A loop glutamate stood out in the binding site, surrounded by residues from both chains of an antibody Fv. It belonged to the target, a cyclic-phosphate processing Receiver domain-containing protein from Erysipelotrichales, and lay in a largely acidic patch of loops and helices. All structures and binding effects described here were computational predictions, and none was measured in a laboratory.

Target sequence: MKKIFVDDKRTFSAAKKYGYNCVRTYQQCITLLSVFKDIDAINLDYDLGGEETGLDILIYMKQNNIKVREIYIHSTHLEGVKEMEKFIKYNFKDVDYLYCPYSE

Starting Fv: VH: EVQLVESGGGLVQPGGSLRLSCAASGFTFSSYSMHWVRQAPGKGLEWVGALYVGGTTYYNSNLKSRFTISRDTSKNTVYLQMNSLRAEDTAVYYCARTRLPLARGSFGYWGQGTLVTVSS VL: DIQMTQSPSSLSASVGDRVTITCRASESVSSSLSWYQQKPGKAPKLLIYNAKNLQSGVPSRFSGSGSGTDFTLTISSLQPEDFATYYCKQNYSFRNTFGQGTKVEIK

Residues were numbered sequentially along each chain, without an antibody numbering scheme. HC and LC mark the binder's heavy and light chains, and residues with neither label belong to the target, including that glutamate, E51. Each mutant was built on and compared with the template, the best design up to that point.

## Mutant 1: LC S31N

LC S31, in CDR-L1, only grazed target G49. The S31N mutant was predicted to bind more strongly and became the template. The asparagine hydrogen-bonded to the G49 backbone, probably because its longer side chain spanned a gap that serine could not.

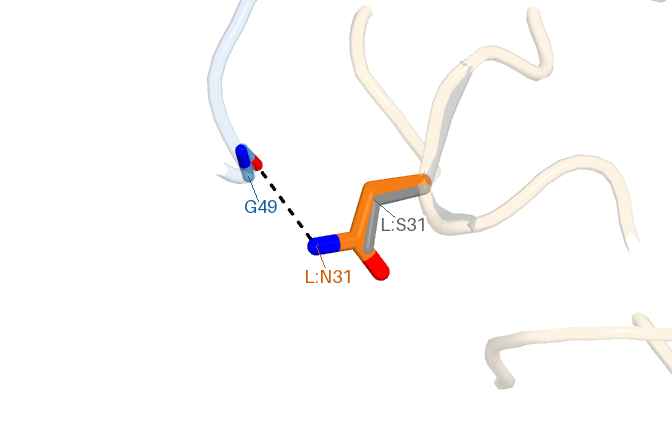
LC S31N is shown with the old side chain in gray, the new one in orange and target G49 in blue. Here and below, any dashes link polar atoms that lie close in one sampled model; the text follows the consensus of the predictions, so the two can differ.

## Mutant 2: HC L102P

HC L102, in CDR-H3, lay against target E51, E52 and D56. When L102P was assessed, it underperformed the template in predicted binding. Proline kept D56 and reached I59 but gave up E51 and E52, while LC F94 gained G80. The lost packing, or a more constrained loop backbone, may have outweighed these gains.

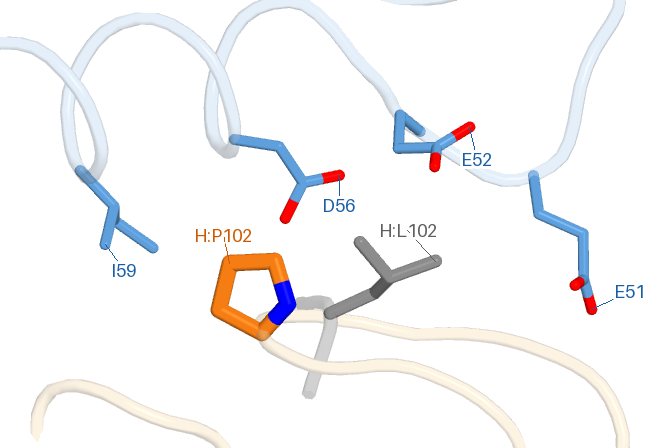
HC L102P is shown with target E51, E52, D56 and I59.

## Mutant 3: LC S93W

LC S93, in CDR-L3, hydrogen-bonded to target E79. For predicted binding, S93W was highly detrimental. The Fv could no longer be placed reliably on the target. The indole probably did not fit where a small hydroxyl had met the glutamate.

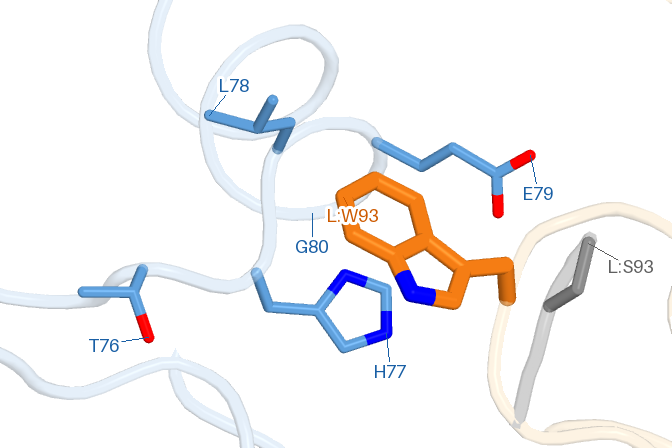
LC S93W is overlaid on the template's pose, with target T76, H77, L78, E79 and G80.

## Mutant 4: HC T56N

HC T56, in CDR-H2, hydrogen-bonded to E83 and K86 on a target helix and rested against E83. Grafting T56N onto the template greatly loosened its modelled grip. Yet asparagine kept these interactions and added packing against K86, so the contacts did not explain the loss.

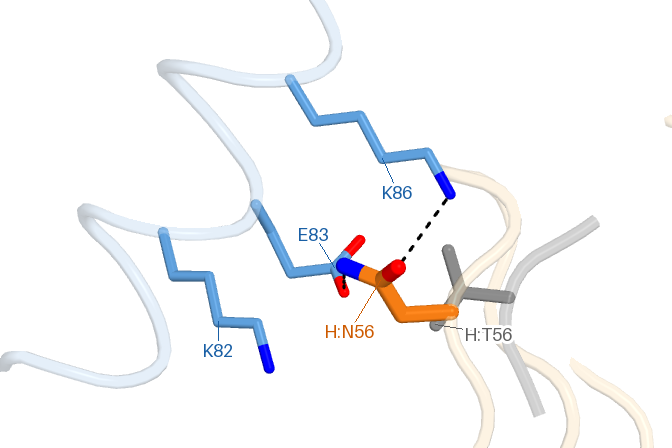
HC T56N is shown with target K82, E83 and K86.

## Mutant 5: HC T56S

The same threonine, bonded to target E83 and K86, was changed to serine. The T56S mutant was expected to bind more strongly and was carried forward. Serine retained the hydrogen bonds without pressing on E83, which suggested that the hydroxyl was useful and fitted more easily without threonine's methyl group.

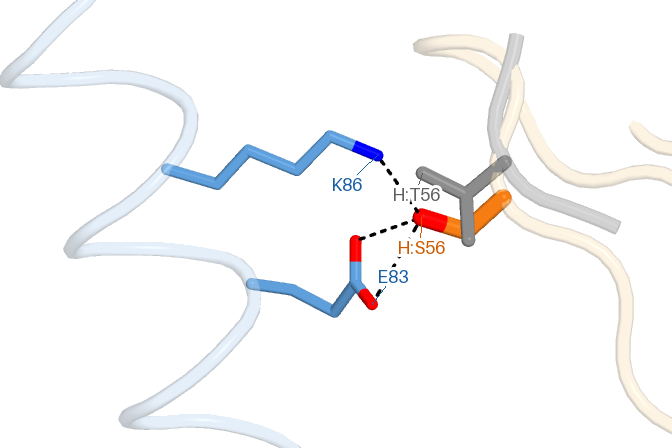
HC T56S is shown with target E83 and K86.

## Mutant 6: HC S56G and HC Y58R

In CDR-H2, HC S56 hydrogen-bonded to target E83 and K86, while HC Y58 both bonded to and lay against E83. On assessment, the double mutant fell far below the template in computed binding. No dependable pose emerged. Removing both hydroxyls may have released this loop from the helix, although the mutant could not apportion the damage.

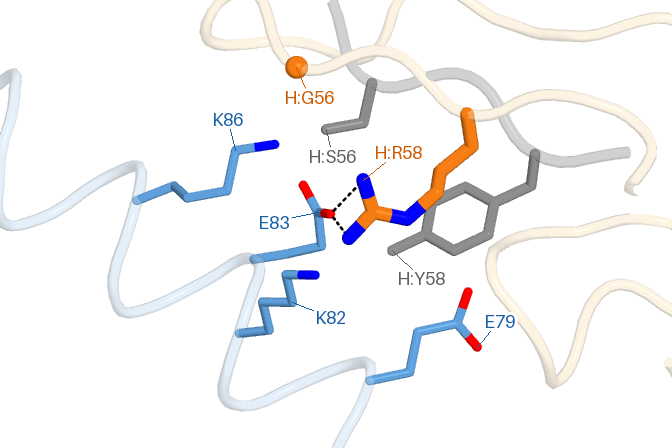
HC S56G and HC Y58R are shown with target E79, K82, E83 and K86.

## Mutant 7: LC S93L

Leucine replaced LC S93, the hydrogen-bond partner of target E79. As far as modelled binding went, S93L was severely detrimental. As with tryptophan, the binding mode became uncertain. Both results pointed to a need for a small polar residue, without separating size from hydrogen bonding.

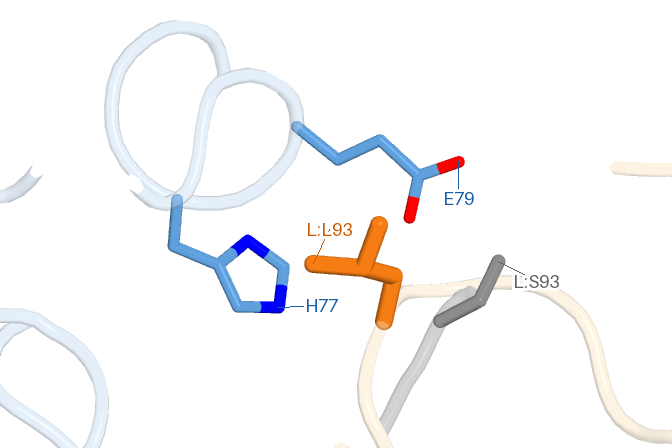
LC S93L is overlaid on the template's pose, with target H77 and E79.

## Mutant 8: HC S106A and LC N50K

HC S106, in CDR-H3, hydrogen-bonded to target E51 through its side chain and backbone. LC N50, in CDR-L2, bonded to the G49 backbone and touched G50 and E51. Adding both mutations sharply weakened the template's predicted hold.

Both new residues merely brushed E51. LC S30 and LC Y92 lost D47 and LC Y49 lost E51, although LC F94 gained L55. These scattered changes suggested a shift of the whole Fv, which either mutation could have caused.

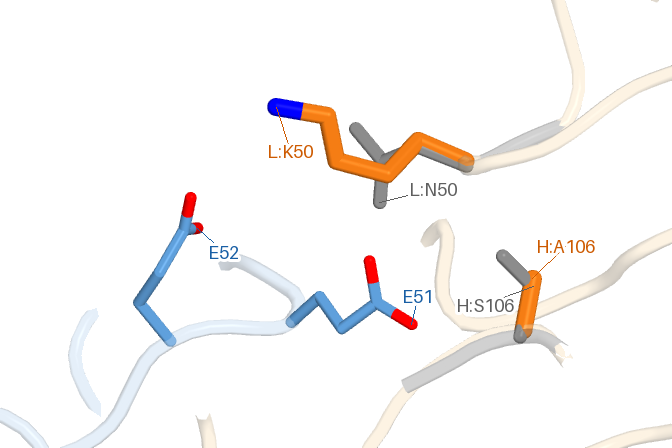
HC S106A and LC N50K are shown with target E51 and E52, the template being overlaid on the mutant's pose.

## Mutant 9: HC Y58R

HC Y58, which bonded to and rested on target E83, was now mutated alone. The Y58R mutant was predicted to bind far less strongly. It had no well-defined pose, so this mutation was enough to reproduce the loss in mutant 6. Arginine's charge suited a glutamate, but apparently could not substitute for a hydroxyl on a rigid ring, and nearby K86 may have repelled it.

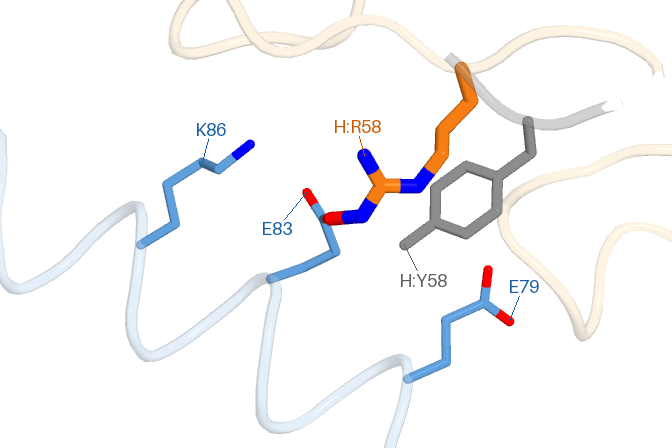
HC Y58R is shown with target E79, E83 and K86.

## Mutant 10: HC R104Y and LC Y49W

HC R104, in CDR-H3, formed a salt bridge with target D47 and leaned on Y46, while the framework residue LC Y49 lay against E51. Assessed together, the mutations left predicted binding far short of the template's. Tryptophan still touched E51, whereas the new tyrosine met L55 instead of D47 and Y46. The lost salt bridge was a plausible cause, but neither mutation was isolated.

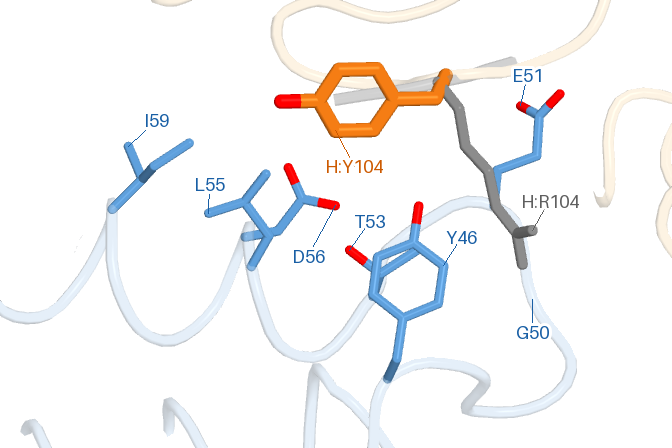
HC R104Y is shown with target Y46, G50, E51, T53, L55, D56 and I59.

## Mutant 11: HC S106I and LC Y92R

HC S106 hydrogen-bonded to target E51. LC Y92, in CDR-L3, covered D47 and H77 and bonded to H77 through its backbone. In terms of computed binding, the pair was detrimental.

Isoleucine offered E51 only packing, while arginine kept the H77 contacts and formed a salt bridge with D47. Hydrogen bonds from LC S30 to D47 and from LC N50 to G49 disappeared. The new charge pair apparently did not repay the polar contacts lost.

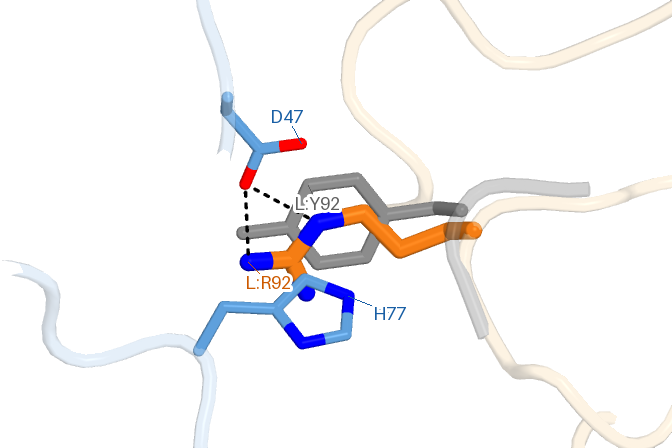
LC Y92R is shown with target D47 and H77.

## Mutant 12: LC R95T

LC R95, in CDR-L3, had formed a salt bridge with target E79 in the starting design but only skimmed it in the template. Introducing R95T loosened the predicted grip. Threonine's contact was similarly faint, leaving no clear structural explanation. Arginine may have supplied longer-range attraction to the acidic surface.

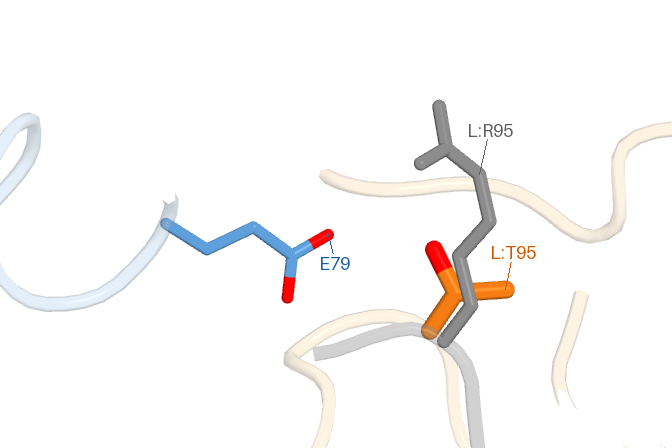
LC R95T is shown with target E79.

## Mutant 13: LC F94R

LC F94, in CDR-L3, nestled among target Y46, E79 and E83, with its backbone bonded to E79. The F94R mutant was expected to bind much less strongly. No reliable complex was obtained. Despite the neighboring acids, this spot seemed to call for a flat, nonpolar ring rather than a positive charge.

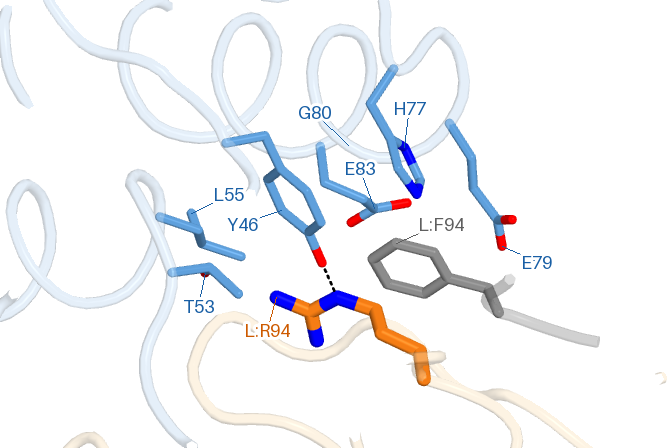
LC F94R is shown with target Y46, T53, L55, H77, E79, G80 and E83.

## Mutant 14: HC Y58K and HC R104W

HC Y58 bonded to and touched target E83, while HC R104 paired with D47 and contacted Y46. Once assessed, the double mutant greatly underperformed the template in modelled binding. Its position on the target was unresolved. Lysine may have shared arginine's problem at HC position 58, but the bulky tryptophan and lost salt bridge could also have contributed.

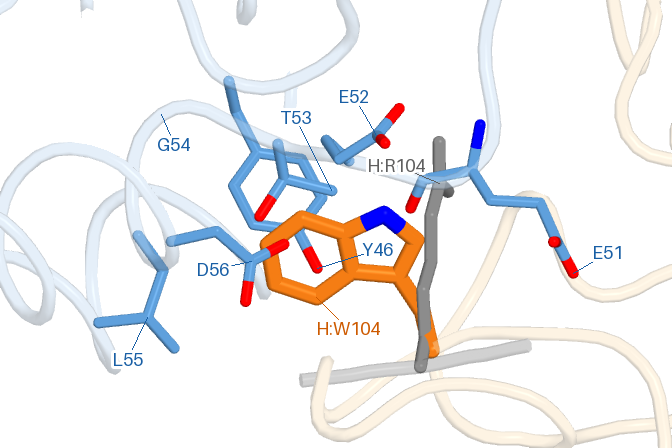
HC R104W is overlaid on the template's pose, with target Y46, E51, E52, T53, G54, L55 and D56.

## Mutant 15: HC G54L and HC L100Q

HC G54, in CDR-H2, had no consistent target contact, and HC L100, in CDR-H3, scarcely reached E51. For predicted binding, the pair was beneficial, and both mutations entered the template.

The new leucine settled against target L55 and F87. Glutamine stayed marginal to E51, and HC S106 lost its hydrogen bonds to that residue. Covering the hydrophobic patch was the likelier source of the gain, although neither mutation was tried alone.

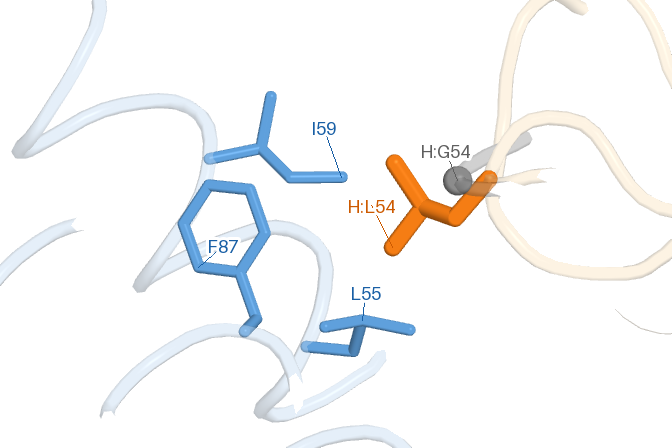
HC G54L is shown with target L55, I59 and F87.

## Mutant 16: LC F94I

LC F94 now contacted target Y46, H77, E79 and E83, with its backbone still bonded to E79. Grafting F94I onto the template greatly weakened its computed hold. Isoleucine kept the backbone bond but packed only against E79. Hydrophobicity alone therefore seemed insufficient without the ring's breadth.

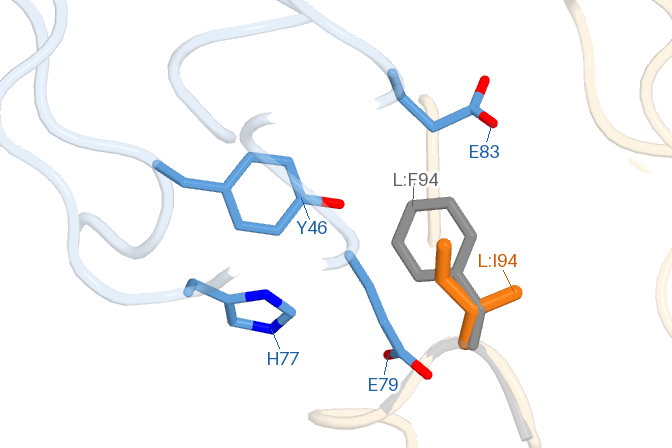
LC F94I is shown with target Y46, H77, E79 and E83.

## Mutant 17: HC L102K and HC R104A

HC L102 lay against target E51, E52 and D56, while HC R104 paired with D47 and touched T53. The double mutant was predicted to bind less strongly. Lysine packed against E52 and D56 and formed a salt bridge with E52, alanine only grazed Y46 and E51, and LC F94 gained G80. The new salt bridge probably did not offset the lost D47 pairing and reduced packing, though the two mutations' effects were not separated.

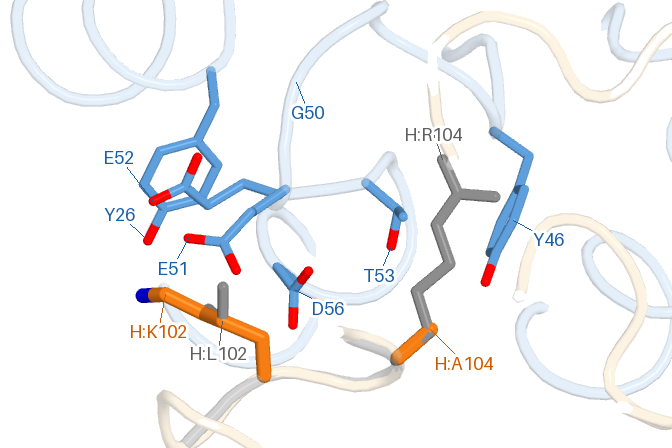
HC L102K and HC R104A are shown with target Y26, Y46, G50, E51, E52, T53 and D56.

## Resulting design and target preferences

The best design combined LC S31N with HC G54L, T56S and L100Q. It was predicted to bind far better than the starting Fv, and its interface was modelled with confidence.

Final Fv: VH: EVQLVESGGGLVQPGGSLRLSCAASGFTFSSYSMHWVRQAPGKGLEWVGALYVLGSTYYNSNLKSRFTISRDTSKNTVYLQMNSLRAEDTAVYYCARTRQPLARGSFGYWGQGTLVTVSS VL: DIQMTQSPSSLSASVGDRVTITCRASESVSNSLSWYQQKPGKAPKLLIYNAKNLQSGVPSRFSGSGSGTDFTLTISSLQPEDFATYYCKQNYSFRNTFGQGTKVEIK

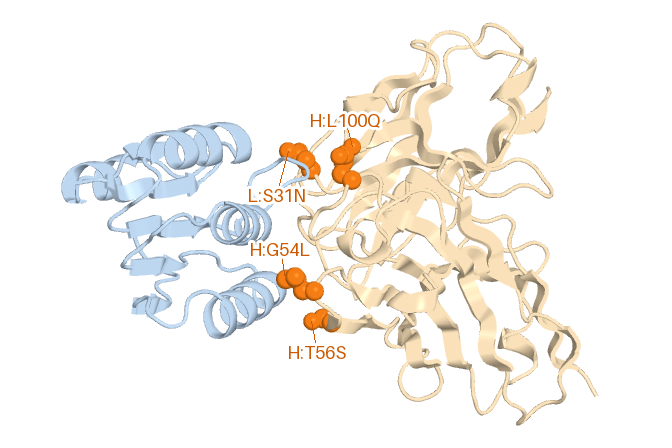
The final complex is shown with the target in pale blue, the binder in pale orange and the side chains that differ from the start as orange spheres.

The predictions favored an aromatic ring at LC F94, spread across target Y46, H77, E79 and E83, with hydroxyls meeting the helical glutamates: LC S93 at E79, and HC S56 and HC Y58 at E83. Along the target's acidic loop, they favored asparagines at LC positions 31 and 50 for the G49 backbone, and leucine at HC position 102. The best design also retained salt bridges from HC R99 to E51 and from HC R104 to D47, along with LC Y92 against H77, and added nonpolar cover for L55 and F87 through HC L54. Support for LC N50, LC Y92, HC L54 and HC R104 came only from double mutants, and HC R99 was never varied.

The predictions disfavored bulk at LC position 93, asparagine at HC position 56, proline at HC position 102 and the exchange of LC R95 for threonine. Although the site was acidic, every mutant that traded an interface aromatic for a positive charge was predicted to bind worse. This target appeared to favor close-fitting rings and well-placed hydrogen bonds over added charge.